# Interface mutations in an antibody Fv designed against a bacterial nucleotidyltransferase

Target nucleotidyltransferase: MNPKKRDNFLKALDSLEEAIALPIENQRDIAGIIKNFEFVYELGWKFLKAYLEDQGMESGSPKDVLTKAFQSKIINDEKIWLEIIQARNLSVHTYDRELAEKLVSNIKNDYMNSFRELKNIH

Starting Fv: VH: QVQLQQSGAELVKPGASVKISCKASGYTFTNYYINWVKQRPGKGLEWIGQIDLGDGDTNYNGKFKGKATLTADKSSSTAYMQFSSLTSEDSAVYFCARSRYFNDAFFDYWGQGTTLTVSS VL: DIQMTQTTSSLSASLGDRVSISCRASQDILDAVNWYQQKPDGTVKLLIHYATYLHSGVPSRFSGSGFGTDYSLTITNLEQEDIATYFCQQSDDYPYTFGAGTKLEIK

Co-folded model of the target and the binder:
Amino acid sequence: MNPKKRDNFLKALDSLEEAIALPIENQRDIAGIIKNFEFVYELGWKFLKAYLEDQGMESGSPKDVLTKAFQSKIINDEKIWLEIIQARNLSVHTYDRELAEKLVSNIKNDYMNSFRELKNIH
Amino acid sequence: QVQLQQSGAELVKPGASVKISCKASGYTFTNYYINWVKQRPGKGLEWIGQIDLGDGDTNYNGKFKGKATLTADKSSSTAYMQFSSLTSEDSAVYFCARSRYFNDAFFDYWGQGTTLTVSS
Amino acid sequence: DIQMTQTTSSLSASLGDRVSISCRASQDILDAVNWYQQKPDGTVKLLIHYATYLHSGVPSRFSGSGFGTDYSLTITNLEQEDIATYFCQQSDDYPYTFGAGTKLEIK
């Protein structure tokens, strides 16, 4: 597997880790976290896709990649990843502050560990 | 203004190859996919695949794997679709269309279409 | 592949009318449906994305609705410029697929 995909994901994850570690004081902080989340998601599924293809598996959509990753025990919780997909799909419409704050809370509290699990893939 | 400008109409013989271009302007195209869509009269619309203009990654409709090849040139902000071994069934209008990096892909800007005619 | 079915291939209506165009998916697509307008000159533009979200610059007389497998595009107060073919498209899974289109004519 080309290590560039893993490196790109890890850089994006590092940026998200830094963003959520700081106090959230304004709408710009919220928007920054959501933007980082979108990149971590995109680069994460591309990394998984590349890994599965290197293992000789056919891969398709993000949902198909996640299902195969779960079946192969690469990720531990398919349910949380399906929630991440839905959150990502809705993030492009997040102009409502209440929805944006809820998304940020879910990222910090529920989704980060799932992204961190991908670090174990080499 | 976001704009996708496609290359002109093509008239080719069966068995030939053709390369259709889609030049993007008015945005930073490296954070977007370019999607390709086939439209035959009376057959509706078919998604061929997409290319990530930032890293060159492709995703294909399995129906078009081995038939279409998607590439991009970052320096000219241009996406390409190349067909090989053309038949009359490949005669269609081909659109390029932009989408963001996200899973729920909606195509917010479309090129004007390129008519391909495969005729003996 | 997920099939998108638009059972109405053509529709005739009067200026000022309200029309609805239906689209059915072969499985639950979790609101991952988009609507496009193709004018007679062949130009295509996005109207609605993710079932209900109006795309920037699209008149508010266009709206989307539905859930699960059943989705609709509604056009109120029909205008002459609405003469077009309307397509639904799912983006829930690859390959992305389109309905066959509904051609709208103003009588």
């Amino acid at each position: 597997m080309n290590p560039k995909k893993r490196d790109n994901f890890l850089k994006a994850l590092d940026s998200l880790e830094e963003a959520i570690a700081l106090p959230i004081e304004n709408q710009r902080d919220i928007a920054g976290i959501i933007k980082n989340f979108e990149f971590v998601y995109e680069l994460g599924w591309k990394f998984l896709k590349a890994y599965l293809e290197d293992q000789g598996m056919e891969s398709g959509s993000p949902k198909d990649v996640l299902t195969k990753a779960f079946q192969s025990k690469i990720i531990n919780d398919e349910k949380i990843w399906l929630e991440i997909i839905q959150a990502r799909n809705l993030s492009v419409h997040t102009y409502d502050r209440e929805l944006a704050e809820k998304l940020v809370s879910n990222i910090k509290n529920d989704y980060m560990n799932s992204f961190r699990e991908l670090k174990n893939i080499h | 203004q976001v704009q996708l400008q496609q290359s002109g109409a093509e008239l080719v013989k069966p068995g030939a190859s053709v390369k259709i271009s889609c030049k993007a302007s008015g945005y930073t195209f490296t954070n977007y996919y370019i999607n390709w869509v086939k439209q035959r009269p009376g057959k509706g619309l078919e998604w061929i695949g997409q290319i990530d203009l930032g890293d060159g990654d492709t995703n294909y409709n399995g129906k078009f794997k081995g038939k279409a090849t998607l590439t991009a040139d970052k320096s000219s902000s241009t996406a390409y679709m190349q067909f090989s071994s053309l038949t009359s069934e490949d005669s269609a209008v081909y659109f390029c269309a932009r989408s963001r990096y996200f899973n729920d892909a909606f195509f917010d800007y479309w090129g004007q279409g390129t008519t391909l005619t495969v005729s003996s | 592949d997920i099939q998108m079915t638009q059972t109405t291939s053509s529709l005739s209506a009067s200026l000022g009318d309200r029309v609805s165009i239906s689209c059915r998916a072969s499985q639950d697509i979790l609101d991952a449906v988009n609507w496009y307008q193709q004018k007679p000159d062949g130009t295509v533009k996005l109207l609605i994305h993710y079932a209900t979200y109006l795309h920037s610059g699209v008149p508010s007389r266009f709206s989307g609705s539905g859930f699960g497998t059943d989705y609709s595009l509604t056009i109120t107060n029909l205008e002459q410029e609405d003469i077009a073919t309307y397509f639904c498209q799912q983006s829930d899974d690859y390959p992305y697929t389109f309905g066959a289109g509904t051609k709208l004519e103003i009588k």

The largely helical site includes a stretch of acidic, aromatic and basic residues from E38 to K49, a patch from G60 to K63, and a helix and loop spanning Q86 to Y95. Binder residues carry HC (heavy chain) or LC (light chain), and unprefixed residues are the target's. Numbering is sequential along each chain. All structures and binding changes are computational predictions, not experimental observations. Each trial modifies the incumbent, the best design so far.

## The aromatic contacts

Trial 1 makes HC Y101R + LC Y94W. The HC tyrosine rests on F39 and E42, the LC tyrosine on G60 and S61. The pair is predicted to strengthen binding and is carried forward. HC R101 only grazes F39 and E42, whereas LC W94 keeps its contacts and adds W45 and P62. The larger ring plausibly covers more nonpolar surface, although neither mutation is tested alone.

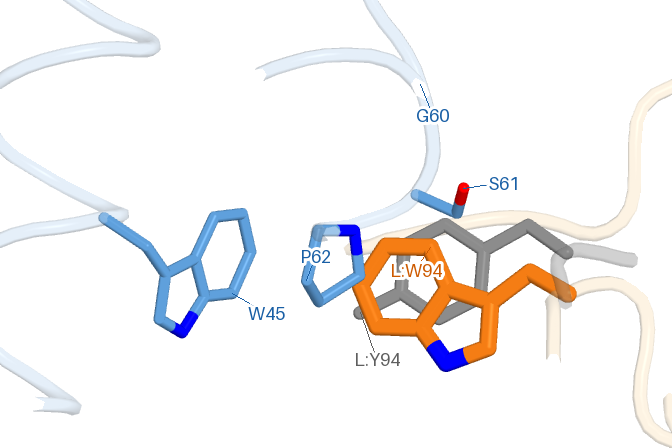
LC Y94W beside W45, G60, S61 and P62, with the old side chain gray, the new one orange and target residues blue. These views use one predicted model apiece and draw its polar contacts as dashes; the text counts only contacts that most of the models share.

Trial 2 combines HC D55W + HC F102Y + LC Y50F + LC W94L. The original residues respectively pair with K46, cover E38, F39 and E42, hydrogen-bond to Q86, and lie against W45 and P62. The set is expected to reduce affinity greatly. No reliable pose emerges, so contacts cannot explain the loss.

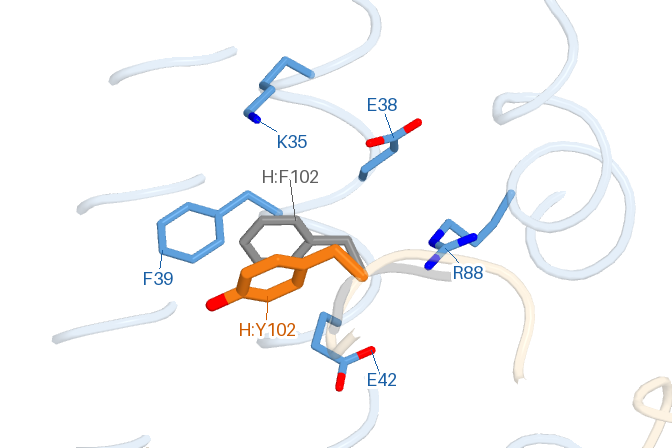
HC F102Y with E38, F39, E42 and R88.

## CDR-H3 and the surface around R88

Trial 3 tests HC N103D, replacing an amide that hydrogen-bonds to the R88 backbone and contacts R88 and V92. The predicted effect is negative. The aspartate merely brushes N89, probably because a carboxylate cannot donate the hydrogen bond that asparagine does.

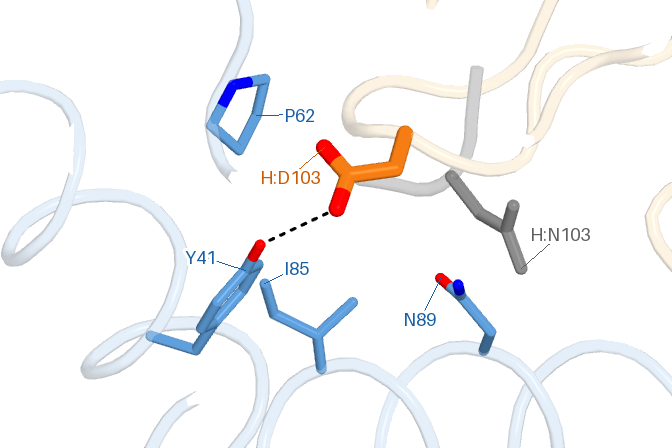
HC N103D with Y41, P62, I85 and N89, the old binder superimposed on the new pose.

Trial 4 introduces HC Y33K + HC N103Y + LC A32S + LC D93S. Beforehand, HC Y33 hydrogen-bonds to E42 and K46, HC N103 to the R88 backbone and LC D93 to S61, while LC A32 grazes N89. The combination is computed to be unfavorable. HC K33 pairs with E42 but sits near the like-charged K46, HC Y103 bonds to the N89 backbone instead, and LC S93 loses S61. Repulsion and lost hydrogen bonds may both contribute.

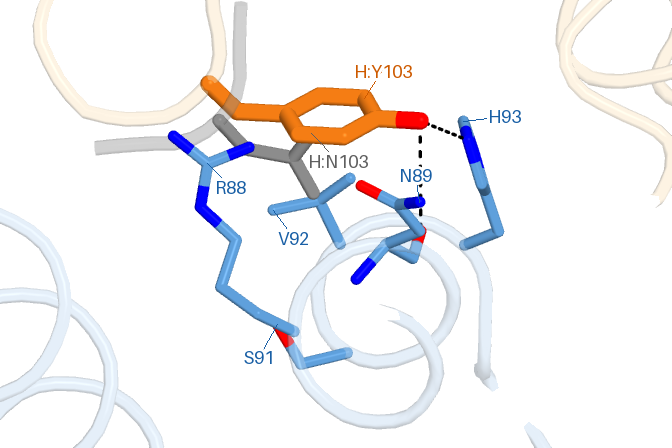
HC N103Y with R88, N89 and V92.

In trial 5, HC N103E puts a longer, acidic side chain at the same R88 contact. It is predicted to weaken binding. The glutamate gains a salt bridge to K35 but approaches E38, and now bonds to R88 through its own backbone. Both acidic substitutions point to a need for the side-chain donor.

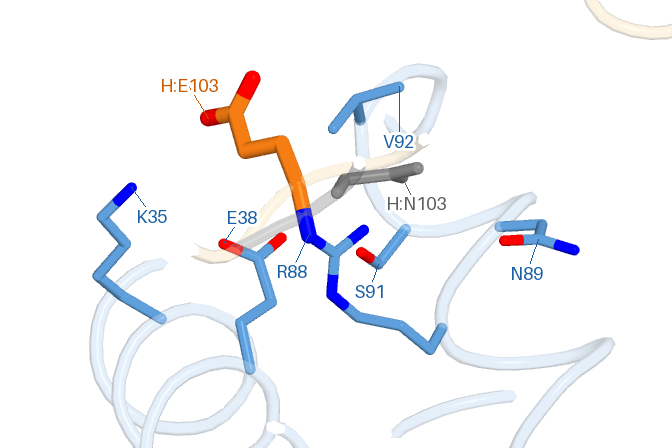
HC N103E with K35, E38, R88 and V92.

Trial 6 makes HC D104P, removing a salt bridge to R88. The mutation is expected to enhance affinity and joins the incumbent. Proline touches E42 and R88 only lightly, so contacts do not explain the gain. It may stiffen the loop or remove an unwelcome charge near E42.

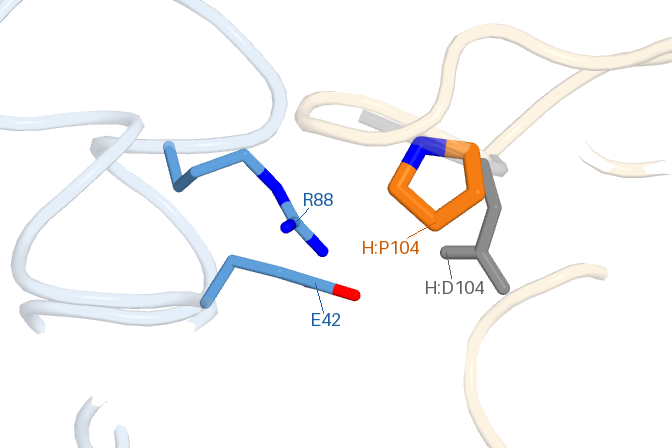
HC D104P with E42 and R88.

## CDR-H2, CDR-H3 and the E38–K49 face

Trial 7 applies HC N59Y + HC F102W + HC F106I + LC Y50K. HC N59 grazes K49, HC F102 covers E38, F39, E42 and L43, HC F106 meets V92, and LC Y50 engages Q86, N89 and L90. The predicted effect is strongly negative. HC Y59 settles against W45, K46 and K49, but HC W102 keeps only F39, LC K50 keeps only N89, and HC I106 disengages. Losing aromatic packing in several places likely outweighs the gain.

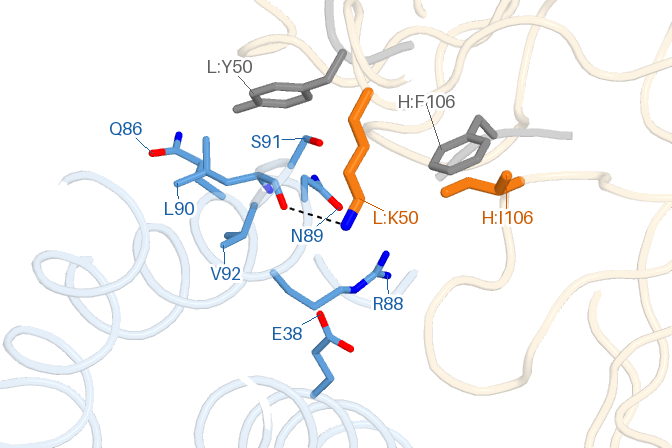
LC Y50K + HC F106I with Q86, N89, L90 and V92.

Trial 8 tests HC D57K + HC F102L + LC Y53A + LC D93N, at residues touching K5, the F39 patch, H93 and S61, respectively. Together they are expected to reduce affinity. Both LC positions keep their contacts, but HC K57 loses the K5 salt bridge and HC L102 gives up E38 and L43, suggesting that charge reversal and thinner packing contribute.

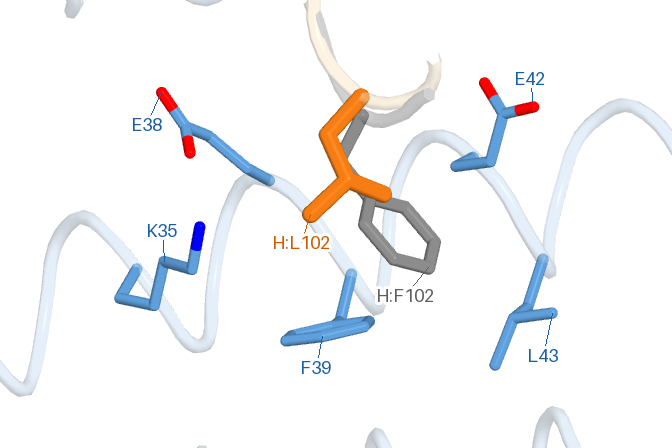
HC F102L with E38, F39, E42 and L43.

Trial 9 pairs HC D52G + HC F102V. The aspartate bridges to K46 while lying near E42, and the phenylalanine covers the F39 patch. The pair is computed to be unfavorable. Glycine makes no lasting contact, and valine misses L43. HC D55 also loses K46, and HC D57 switches from K5 to K46, so a depleted charge network may be partly responsible.

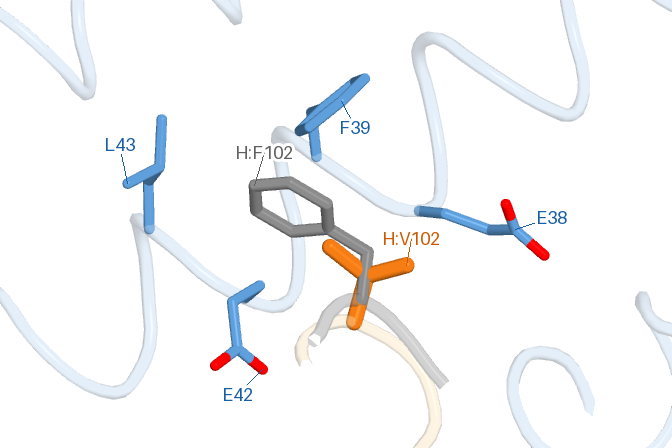
HC F102V with E38, F39, E42 and L43.

## The light-chain side

Trial 10 combines HC R100F + HC A105T + LC L30Y + LC A32V. HC A105 grazes N89 and LC L30 grazes Q86, while the other two make no stable contact. The set is predicted to strengthen binding and becomes the incumbent. HC T105 and LC V32 now press against N89, and LC Y30 against Q86, while HC F100 stays unengaged. Larger side chains probably fill gaps along this helix, though no single mutation can be credited.

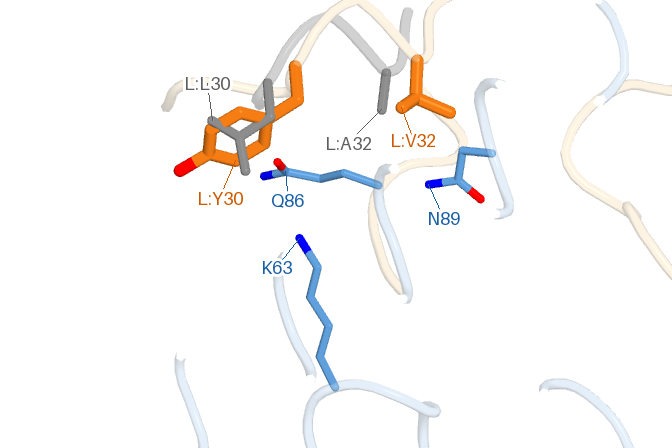
LC L30Y + LC A32V with K63, Q86 and N89.

Trial 11 makes LC D92S at a salt bridge to K63. The predicted effect is negative. Serine finds no steady partner and no other contact changes, which suggests that the charge pair itself matters.

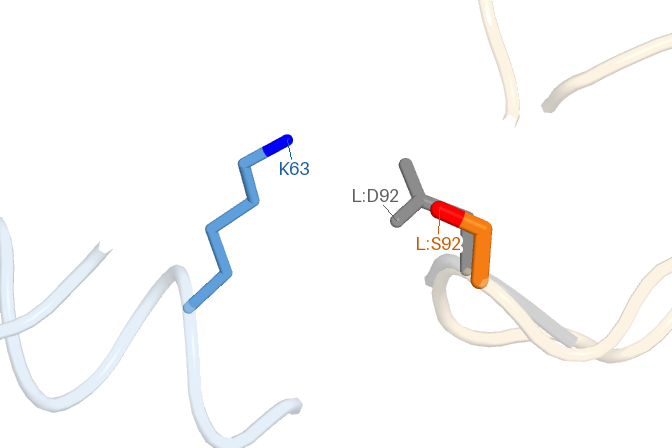
LC D92S with K63.

In trial 12, LC Y53V replaces a ring lying on H93 and Y95. Predicted binding is essentially unchanged, and the incumbent stays. Valine only skims V92 and H93, but LC H49 and LC Y50 pick up V92, perhaps compensating.

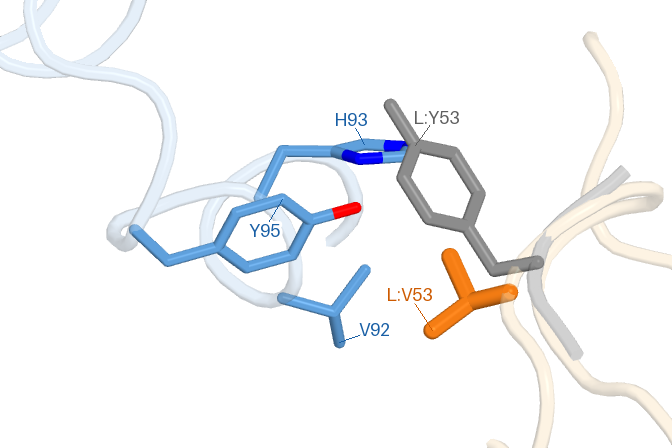
LC Y53V with V92, H93 and Y95.

Trial 13 tests LC Y50F + LC D93W. The tyrosine rests on N89, L90 and H93, and the aspartate hydrogen-bonds to S61 beside K63. The pair is predicted to weaken binding. LC F50 exchanges H93 for Q86, LC W93 contacts K63 and D64 without the S61 bond, and LC V32 loses N89. Either the missing polar groups or the shifted packing could be responsible.

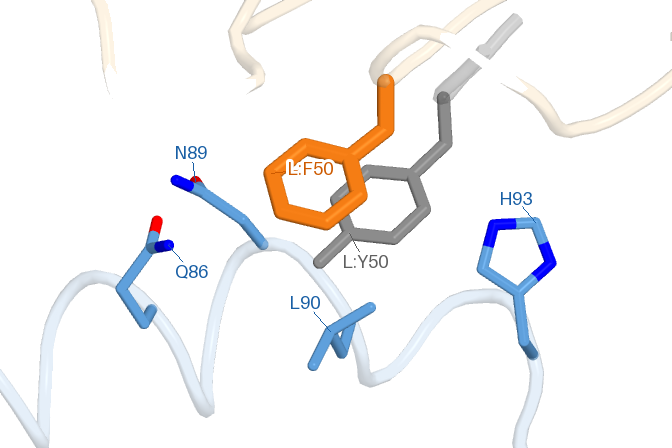
LC Y50F with Q86, N89, L90 and H93.

## The surfaces around F39 and H93

Trial 14 introduces HC Y33V + HC R101E + HC F102Y + LC V32G. HC Y33 bonds to E42 and K46, HC R101 lies near K46, HC F102 covers the F39 patch, and LC V32 meets N89. The combination is computed to be unfavorable. HC V33 and LC G32 lose contact, HC E101 grazes E42, and HC Y102 remains on F39. The two shortened side chains are plausible causes, though neither is isolated.

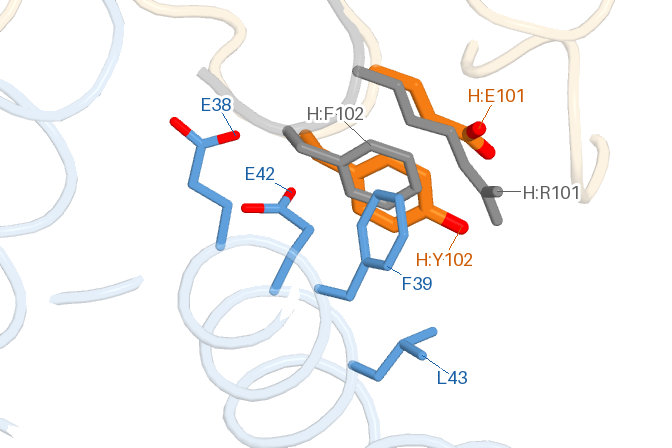
HC F102Y + HC R101E with E38, F39, E42 and L43.

Trial 15 makes HC F102Y alone, where the ring contacts E38, F39 and E42. The predicted effect is neutral, and phenylalanine is retained. Tyrosine makes the same contacts, so its hydroxyl appears tolerated. This points to the accompanying mutations in trials 2 and 14.

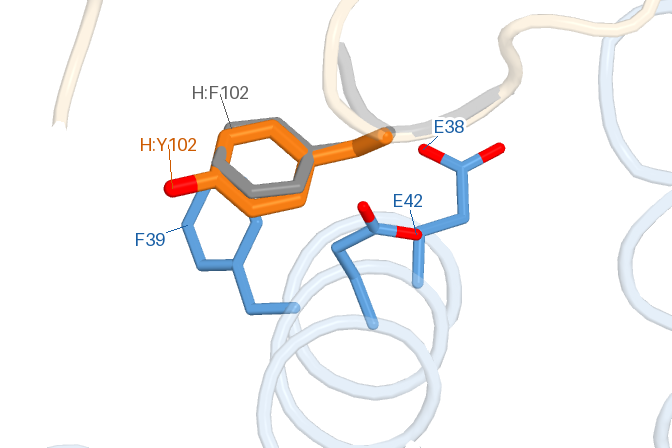
HC F102Y with E38, F39 and E42.

Trial 16 tests LC Y53F on the ring that meets H93 and Y95. Affinity is expected to stay about the same, and the incumbent stands. Phenylalanine keeps only H93. As with valine, the Y95 contact seems dispensable.

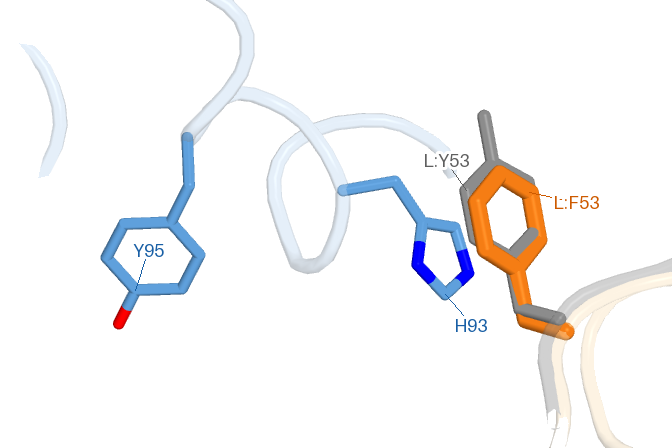
LC Y53F with H93 and Y95.

## The whole interface

The best design comes from trial 10 and carries HC R100F + HC Y101R + HC D104P + HC A105T + LC L30Y + LC A32V + LC Y94W. It is predicted to bind far more strongly than the starting Fv, with a confidently modelled interface.

Final Fv: VH: QVQLQQSGAELVKPGASVKISCKASGYTFTNYYINWVKQRPGKGLEWIGQIDLGDGDTNYNGKFKGKATLTADKSSSTAYMQFSSLTSEDSAVYFCARSFRFNPTFFDYWGQGTTLTVSS VL: DIQMTQTTSSLSASLGDRVSISCRASQDIYDVVNWYQQKPDGTVKLLIHYATYLHSGVPSRFSGSGFGTDYSLTITNLEQEDIATYFCQQSDDWPYTFGAGTKLEIK

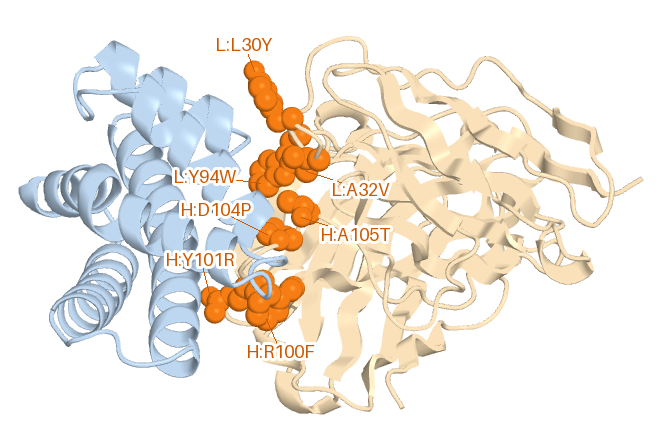
The final complex, with the target pale blue, the binder pale orange and side chains that differ from the start as orange spheres.

The predictions favor acidic residues facing the target's lysines: LC D92 at K63 and, on evidence from combined mutations, HC D52 and HC D55 at K46 and HC D57 at K5. Near R88 they instead favor asparagine at HC 103 and proline at HC 104. The preferred designs also keep the hydrogen bonds from HC Y33 to E42 and K46 and from LC D93 to S61.

For packing, the predictions favor phenylalanine or tyrosine at HC 102 over F39. Grouped mutations further support tryptophan at LC 94 against W45 and P62, aromatic rings at LC 30, LC 50 and HC 106 along Q86–H93, and small branched side chains at HC 105 and LC 32 against N89. LC 53 accepts tyrosine, phenylalanine or valine. The changes to avoid are acids at HC 103, removal of the carboxylates that pair with lysines, and shrinking several well-packed side chains at once.